# Antibody variants against a Csx3 family protein

The site on this CRISPR-associated protein of the Csx3 family poses a mixed chemical problem. Its strands and loops set charged side chains and open backbone groups beside hydrophobic ones, so an antibody must cover greasy patches while finding partners for the polar groups it buries. Every structure and every shift in binding here is computed, not measured.

Target sequence: MKEDVLFELEEKEKYTILSFRMEKNLVPSALYNLSPPNVNTRKGLILNGRGPIWLYAFLVHFYHPTPFLAVYDPRVGAVVIASHVPEFRPGDVLDIYLGEG

Starting antibody Fv: VH: EVQLVQSGAEVKKPGSSVKVSCKASGGSSSNYAVSWVRQAPGQGLEWMGVIDTSRGVANYAQKFQGRVTITADESTSTAYMELSSLRSEDTAVYYCARNPTTWGSILALAYWGQGTLVTVSS VL: NFMLTQPHSVSESPGKTVTISCTRSSGDIGRMSVQWYQQRPGSAPTTVIYDNNKRPSGVPDRFSGSIDSSSNSASLTISGLKTEDEADYYCQSRDNSELIGVFGGGTKLTVL

A model of the two together, with the target as the first chain:
Amino acid sequence: MKEDVLFELEEKEKYTILSFRMEKNLVPSALYNLSPPNVNTRKGLILNGRGPIWLYAFLVHFYHPTPFLAVYDPRVGAVVIASHVPEFRPGDVLDIYLGEG
Amino acid sequence: EVQLVQSGAEVKKPGSSVKVSCKASGGSSSNYAVSWVRQAPGQGLEWMGVIDTSRGVANYAQKFQGRVTITADESTSTAYMELSSLRSEDTAVYYCARNPTTWGSILALAYWGQGTLVTVSS
Amino acid sequence: NFMLTQPHSVSESPGKTVTISCTRSSGDIGRMSVQWYQQRPGSAPTTVIYDNNKRPSGVPDRFSGSIDSSSNSASLTISGLKTEDEADYYCQSRDNSELIGVFGGGTKLTVL
Repeated sequence: MKEDVLFELEEKEKYTILSFRMEKNLVPSALYNLSPPNVNTRKGLILNGRGPIWLYAFLVHFYHPTPFLAVYDPRVGAVVIASHVPEFRPGDVLDIYLGEG
Repeated sequence: EVQLVQSGAEVKKPGSSVKVSCKASGGSSSNYAVSWVRQAPGQGLEWMGVIDTSRGVANYAQKFQGRVTITADESTSTAYMELSSLRSEDTAVYYCARNPTTWGSILALAYWGQGTLVTVSS
Repeated sequence: NFMLTQPHSVSESPGKTVTISCTRSSGDIGRMSVQWYQQRPGSAPTTVIYDNNKRPSGVPDRFSGSIDSSSNSASLTISGLKTEDEADYYCQSRDNSELIGVFGGGTKLTVL
């Protein structure tokens, strides 16, 4: 059975990039079967993908236990949404490159 | 190693538009950012804008907002910068520049084109 | 938005050390990476420092970069100056909120 959301992990020294894509428009019931991958919880996590607002909200909630969590916005950069470490706070923008394909 | 080759010099009249191309060759990936930087005679470098080719999203310096359009054609590995409503103060060398895939910042410009002289005169 | 301020010119003798400053007018300079570019007359710029203090392959180790949070500035240091180092040098960073780049005004290095 084909997955509705395709995930790809790229581990960097200080953080992990979780990229996601969908081959077709996603409907909310896709969350019933969604199994996001395990990540290294000692590293911050950056979400990178095109998707609906509620998918991003779901993934942010799912990965909240990471040291910090950011979402990538191509007009801004990686925006920190949640942090359990003192060096980052929500609203901080990370100066990182996500273009490796 | 990536090489960026830009289109040739242009002479333009005030009020017209110019479109400069920047073609990449070498071991480039499909996901990169191309920045455009200009330099008026005897002046410093001025950042104009960037396109993130993975998302097709461009960001522009406020000074150029409304006059500049930056695009990319992934099939030809070519980026374009179009500047409209040209004035004499737009006379400059226009550079394209590209971040490498292995550096941290999207605006860290490792590869530079040779420059394109655009002269705006009546 | 913000400015990066560099001295207009610096000069020093061959074999000596020079430091070029780059001061950020607002926002913490440590939040965004700083790059340094070298430009000889009639040539395109080349990168000598990226990510504050890292050298691209082929750049001599006599080039170094640093950040000073207390003065909100970056520095390019060139030791063992050679006549070939005579060029214009630009620092560059980005806005803290939008993906917009900013160059410093440039510094002309003369090697006497």

Antibody residues are marked HC (heavy chain) or LC (light chain) and numbered sequentially along each chain. Unmarked residues belong to the target. Each variant is built on and compared with the parent, the best design so far.

At the start, HC CDR3 lies against Tyr97, HC CDR2 reaches Asn48, Tyr72, Pro74 and Arg75, and the LC meets the acidic Asp92 and Asp95.

## Loops around the site

HC p.Thr102Glu: predicted binding improves greatly over the starting design. Neither side chain holds a steady target contact, so the benefit is probably indirect. Elsewhere, HC Asp52 gains a hydrogen bond and packing with Tyr97, and HC Arg55 bonds to the Leu98 backbone. This variant becomes the parent.

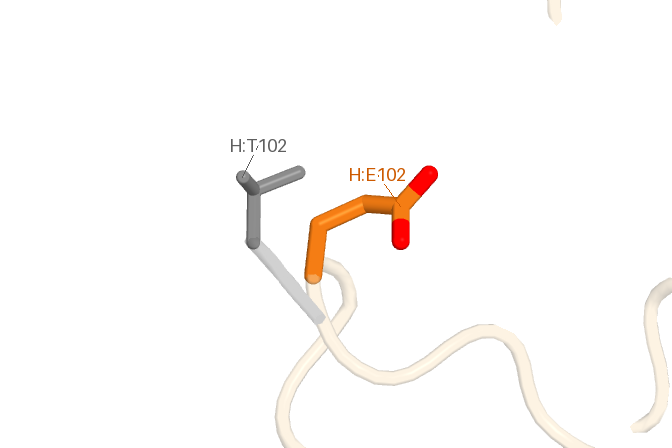
HC p.Thr102Glu, with the old side chain gray and the new one orange; target residues, blue in close-ups, are too distant to appear here. Here and below, any dashes link polar atoms that lie close in one sampled model; the description keeps to bonds found in a majority of the models.

The HC p.Ser54Phe variant's modelled grip is far looser than before. Serine only grazes Tyr97, Gly99 and Glu100, whereas the ring rests against Arg21, Gly49 and Arg50. HC Asp52 loses its hold on Tyr97, suggesting that the added bulk shifts the loop off a more useful contact.

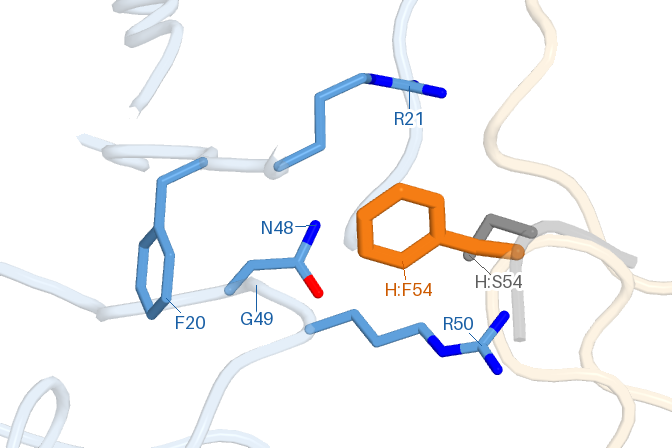
HC p.Ser54Phe near Arg21, Gly49 and Arg50, with the old binder overlaid on the new pose.

My read on LC p.Arg31Thr: probably a large loss in predicted affinity. Arginine forms a salt bridge with Asp92, while the short, neutral threonine finds no lasting partner. The missing charge pair is a likely cause, though HC Asp52 also trades Tyr97 for Tyr72.

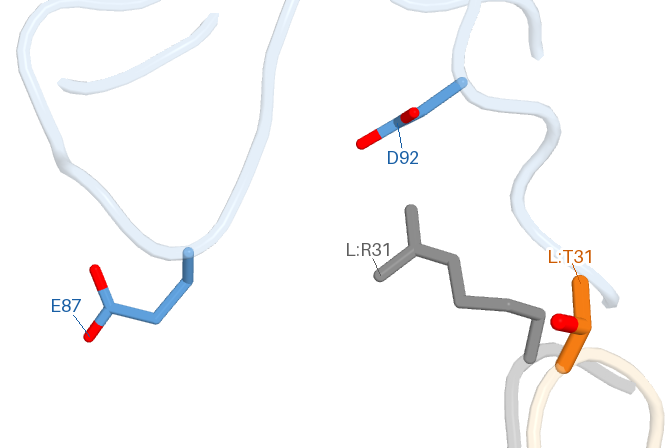
LC p.Arg31Thr with Glu87 and Asp92.

## HC CDR3 along Tyr97

HC p.Gly104Asp: computed binding deteriorates sharply versus the parent. The backbone hydrogen bond with Tyr97 survives, but HC Asp52 lets go of Tyr97 and HC Arg55 of the Leu98 backbone. The loop may be unable to house a charged side chain here without disturbing its neighbors.

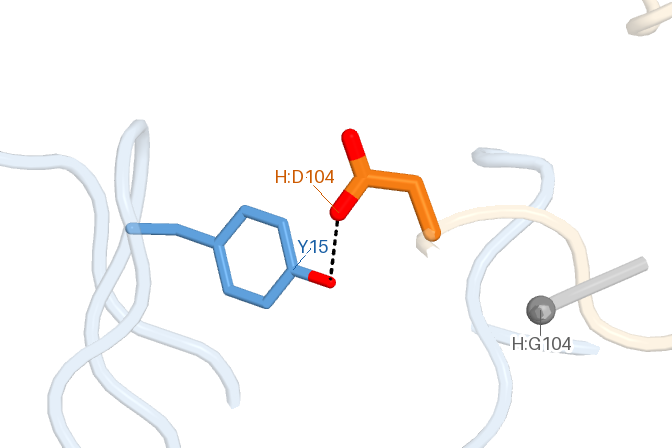
HC p.Gly104Asp with Tyr15.

The HC p.Ile106Phe variant's grip is predicted to be much looser. Isoleucine sits against Tyr97 in the parent. The variant cannot be placed reliably on the target, so crowding by the larger ring is only a guess.

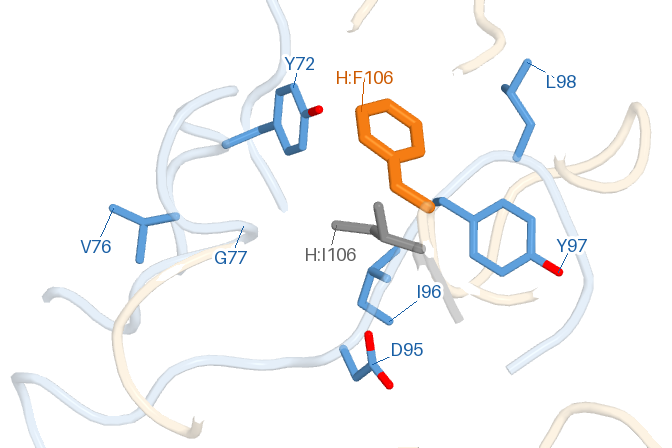
HC p.Ile106Phe with Asp95, Ile96 and Tyr97.

For HC p.Thr101Gly, the prediction is a gain in affinity. Threonine presses on Tyr97, which glycine hardly reaches, but HC Asn31 and HC Glu102 now pack there instead. Removing the side chain may let the loops settle closer, outweighing the hydrogen bonds that HC Ser105 and LC Ser33 lose with Asp95. The substitution is carried forward.

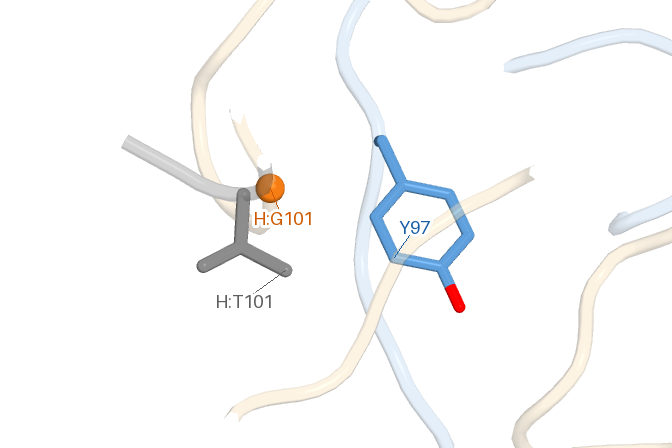
HC p.Thr101Gly beside Tyr97.

## The HC loops around Leu98

HC p.Arg55Tyr: predicted binding falls far below the parent's. Arginine hydrogen-bonds to Asn48 and the backbones of Leu98 and Gly99, while lying against Tyr72, Pro74 and Glu100. Tyrosine keeps Asn48, Tyr72 and Pro74 but turns toward Gly49 and Arg50, apparently a poor exchange for the Leu98 to Glu100 stretch.

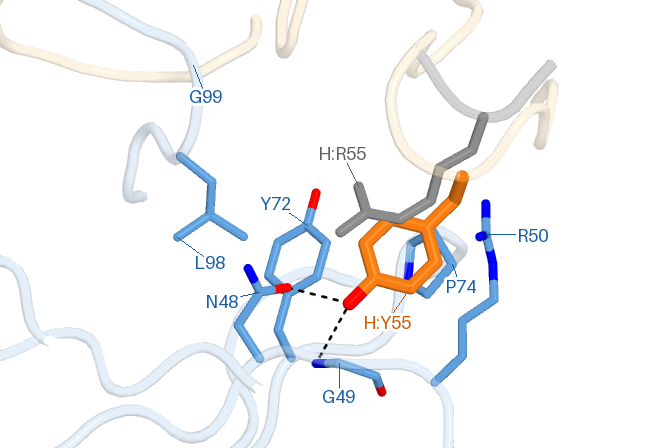
HC p.Arg55Tyr with Asn48, Gly49, Arg50, Leu98 and Gly99.

The HC p.Arg55Ile variant's computed grip is far looser than the parent's. No trustworthy pose emerges, leaving its contacts unknown. Chemically, a short, branched hydrocarbon cannot supply arginine's side-chain hydrogen bonds.

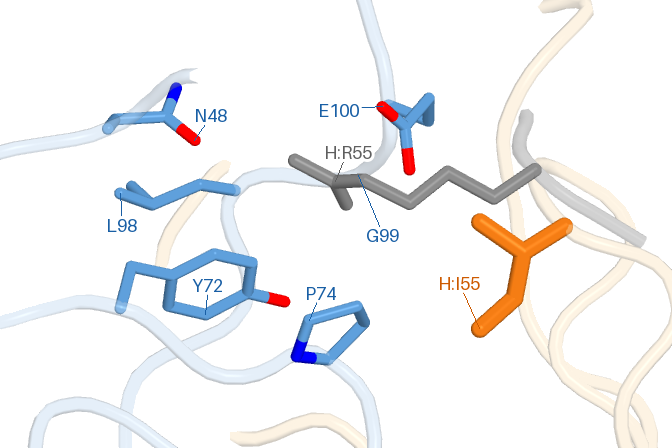
HC p.Arg55Ile with Asn48, Tyr72, Pro74 and Leu98.

I read HC p.Trp103Gly as a gain in predicted affinity. The indole's packing against Glu10, Lys12, Ile17 and Leu98 disappears, while the backbone hydrogen bond with Tyr97 stays. HC Glu102 moves from Tyr97 to Leu98. A more flexible loop may be worth more here than the surface tryptophan covers. This variant is the new parent.

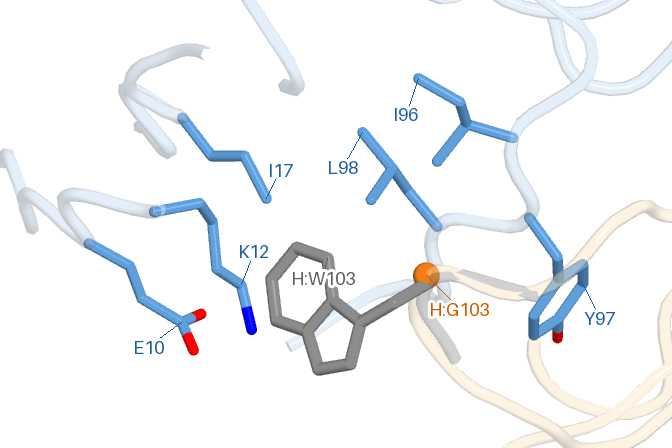
HC p.Trp103Gly with Glu10, Lys12, Ile17, Tyr97 and Leu98.

HC p.Arg55Tyr, repeated on this parent: modelled binding deteriorates. Tyrosine now keeps the packing against Gly99 and Glu100, along with the bond to Asn48. It still lacks arginine's hydrogen bonds to the Leu98 and Gly99 backbones, which suggests that packing cannot replace them.

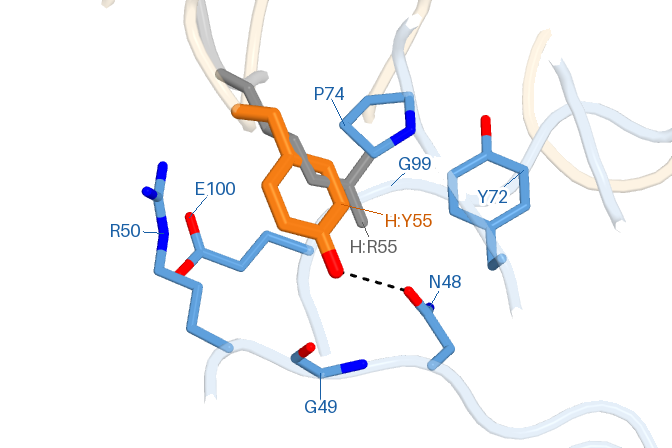
HC p.Arg55Tyr with Asn48, Arg50, Gly99 and Glu100.

## The stretch from Asp95 to Gly99

The LC p.Arg94Tyr variant is expected to grip much more loosely. Arginine forms a salt bridge with Asp95 and bonds to the Val76 backbone. Tyrosine gives up both, although it hydrogen-bonds to Asp95, as HC Ser105 and LC Ser33 now do. Neutral donors seem a poor substitute for a positive charge beside this carboxylate.

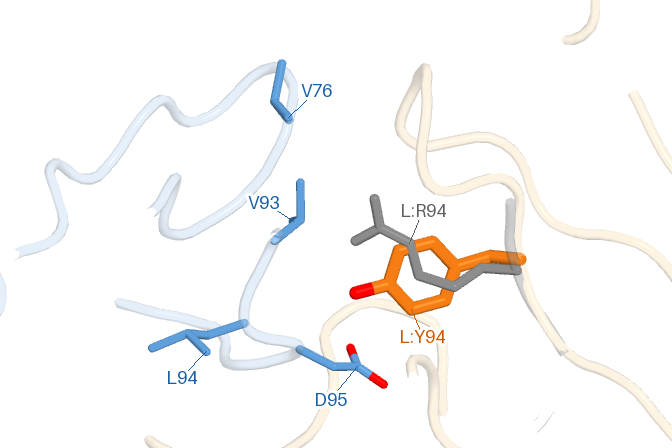
LC p.Arg94Tyr with Val76 and Asp95.

My read on HC p.Ala33Leu: probably a loss in computed affinity. Both residues lean on Tyr97, so the larger one finds no new partner. HC Ile106 gains packing with Asp95 while HC Asn59 loses it with Arg75, a trade that does not clearly explain the result.

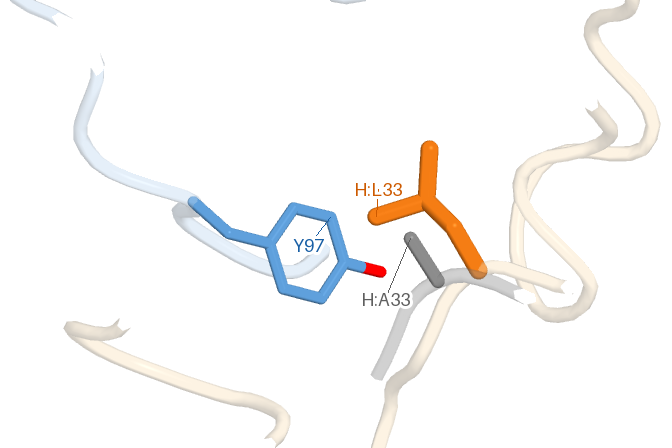
HC p.Ala33Leu beside Tyr97.

HC p.Glu102Ile: predicted binding weakens relative to the parent. In this background, glutamate lies against Leu98 and hydrogen-bonds to the Gly99 backbone. Isoleucine instead contacts Tyr97, which HC Asn31 no longer packs against. The position appears to suit a long polar side chain better than a branched one.

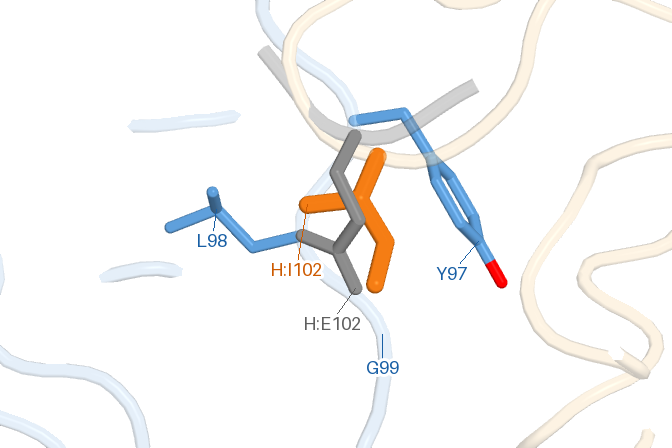
HC p.Glu102Ile with Tyr97, Leu98 and Gly99.

## Around Pro74, Arg75 and Tyr97

The LC p.Leu99Asp variant's modelled hold is looser than before. Leucine rests against Arg75, and aspartate makes no persistent contact despite its complementary charge. Arg75 seems to serve here as a packing surface more than as a salt-bridge partner.

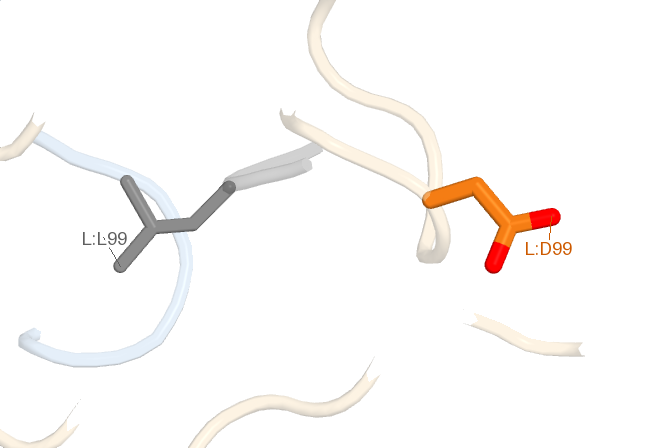
LC p.Leu99Asp, with the old binder overlaid on the new pose and no target residue near enough to draw.

For HC p.Arg55Phe, the prediction is a loss in affinity. The ring preserves packing with Tyr72, Pro74, Gly99 and Glu100 and adds Arg50, but the hydrogen bonds to Asn48, Leu98 and Gly99 vanish. This again points to the value of arginine's polar tip.

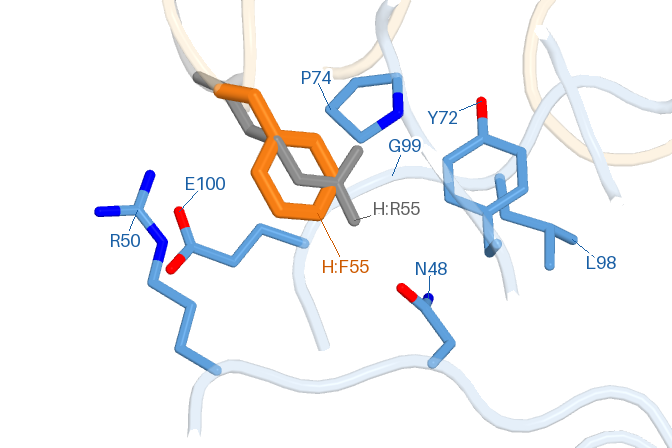
HC p.Arg55Phe with Asn48, Arg50, Tyr72, Pro74 and Gly99.

HC p.Ile106Phe, on the current parent: computed binding deteriorates. Phenylalanine keeps the backbone bond to Asp95 and the Tyr97 contact but loses Ile96, and HC Asn59 releases Arg75. The flat ring probably fits this space less well than isoleucine does.

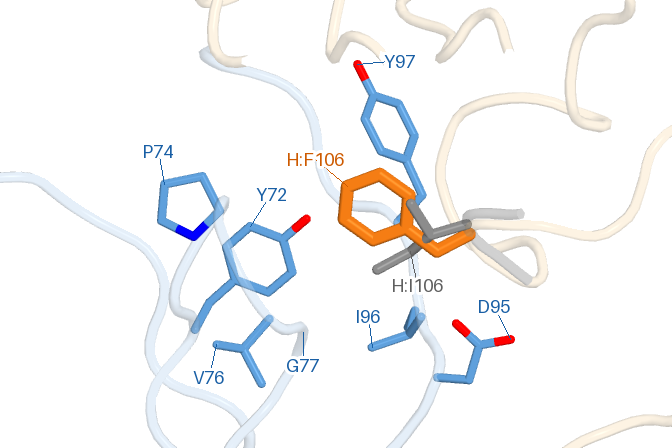
HC p.Ile106Phe with Tyr72, Asp95, Ile96 and Tyr97.

The HC p.Val57Ile variant's predicted grip is about as tight as before. Valine touches Arg75, and the slightly longer isoleucine reaches Pro74 as well. The extra contact brings no evident benefit, so the parent keeps valine.

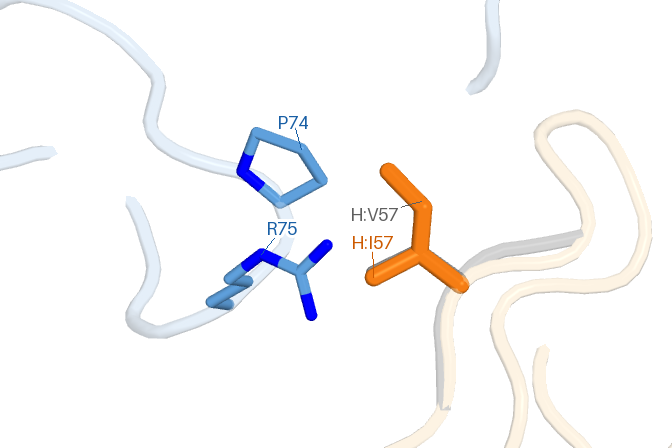
HC p.Val57Ile with Pro74 and Arg75.

I read HC p.Gly101Met as a loss in modelled affinity. Like glycine, methionine only brushes Tyr97, and HC Glu102 replaces HC Asn31 against that residue. Together with the threonine result, this suggests that the loop sits better with no side chain here.

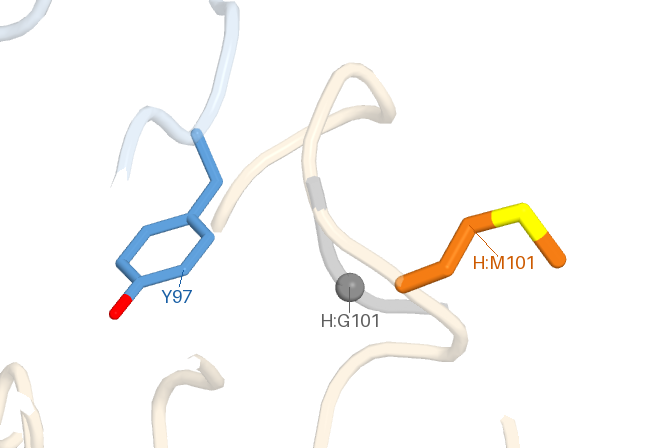
HC p.Gly101Met beside Tyr97.

## The assembled interface

The best design overall combines HC p.Thr102Glu, HC p.Thr101Gly and HC p.Trp103Gly. It is predicted to bind far better than the start, and its interface is modelled with confidence.

Final Fv: VH: EVQLVQSGAEVKKPGSSVKVSCKASGGSSSNYAVSWVRQAPGQGLEWMGVIDTSRGVANYAQKFQGRVTITADESTSTAYMELSSLRSEDTAVYYCARNPGEGGSILALAYWGQGTLVTVSS VL: NFMLTQPHSVSESPGKTVTISCTRSSGDIGRMSVQWYQQRPGSAPTTVIYDNNKRPSGVPDRFSGSIDSSSNSASLTISGLKTEDEADYYCQSRDNSELIGVFGGGTKLTVL

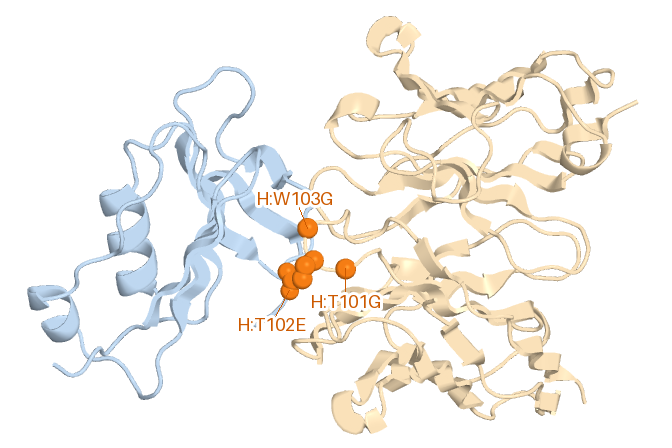
The whole final complex, with the target pale blue, the binder pale orange and side chains that differ from the start as orange spheres.

## What this target wants

The predictions favor a binder organized around Tyr97 and the backbone on either side of it. HC CDR3 does best with little bulk: glycine at HC positions 101, 103 and 104, the latter two bonding backbone to backbone with Tyr97. HC Glu102 reaches Leu98 and Gly99, while HC Ala33, HC Asp52 and HC Ile106 close around Tyr97.

Arginines appear to supply the polar anchors. HC Arg55 links Asn48 to the Leu98 and Gly99 backbones, LC Arg31 pairs with Asp92, and LC Arg94 pairs with Asp95. Against Arg75, the models favor aliphatic packing from LC Leu99 and accept either valine or isoleucine at HC position 57.

The predictions argue against neutral replacements for those arginines, added bulk at HC positions 33, 54, 101 and 106, and aspartate at HC position 104 or LC position 99. On this surface, they generally reward preserved salt bridges and backbone hydrogen bonds over extra side-chain packing.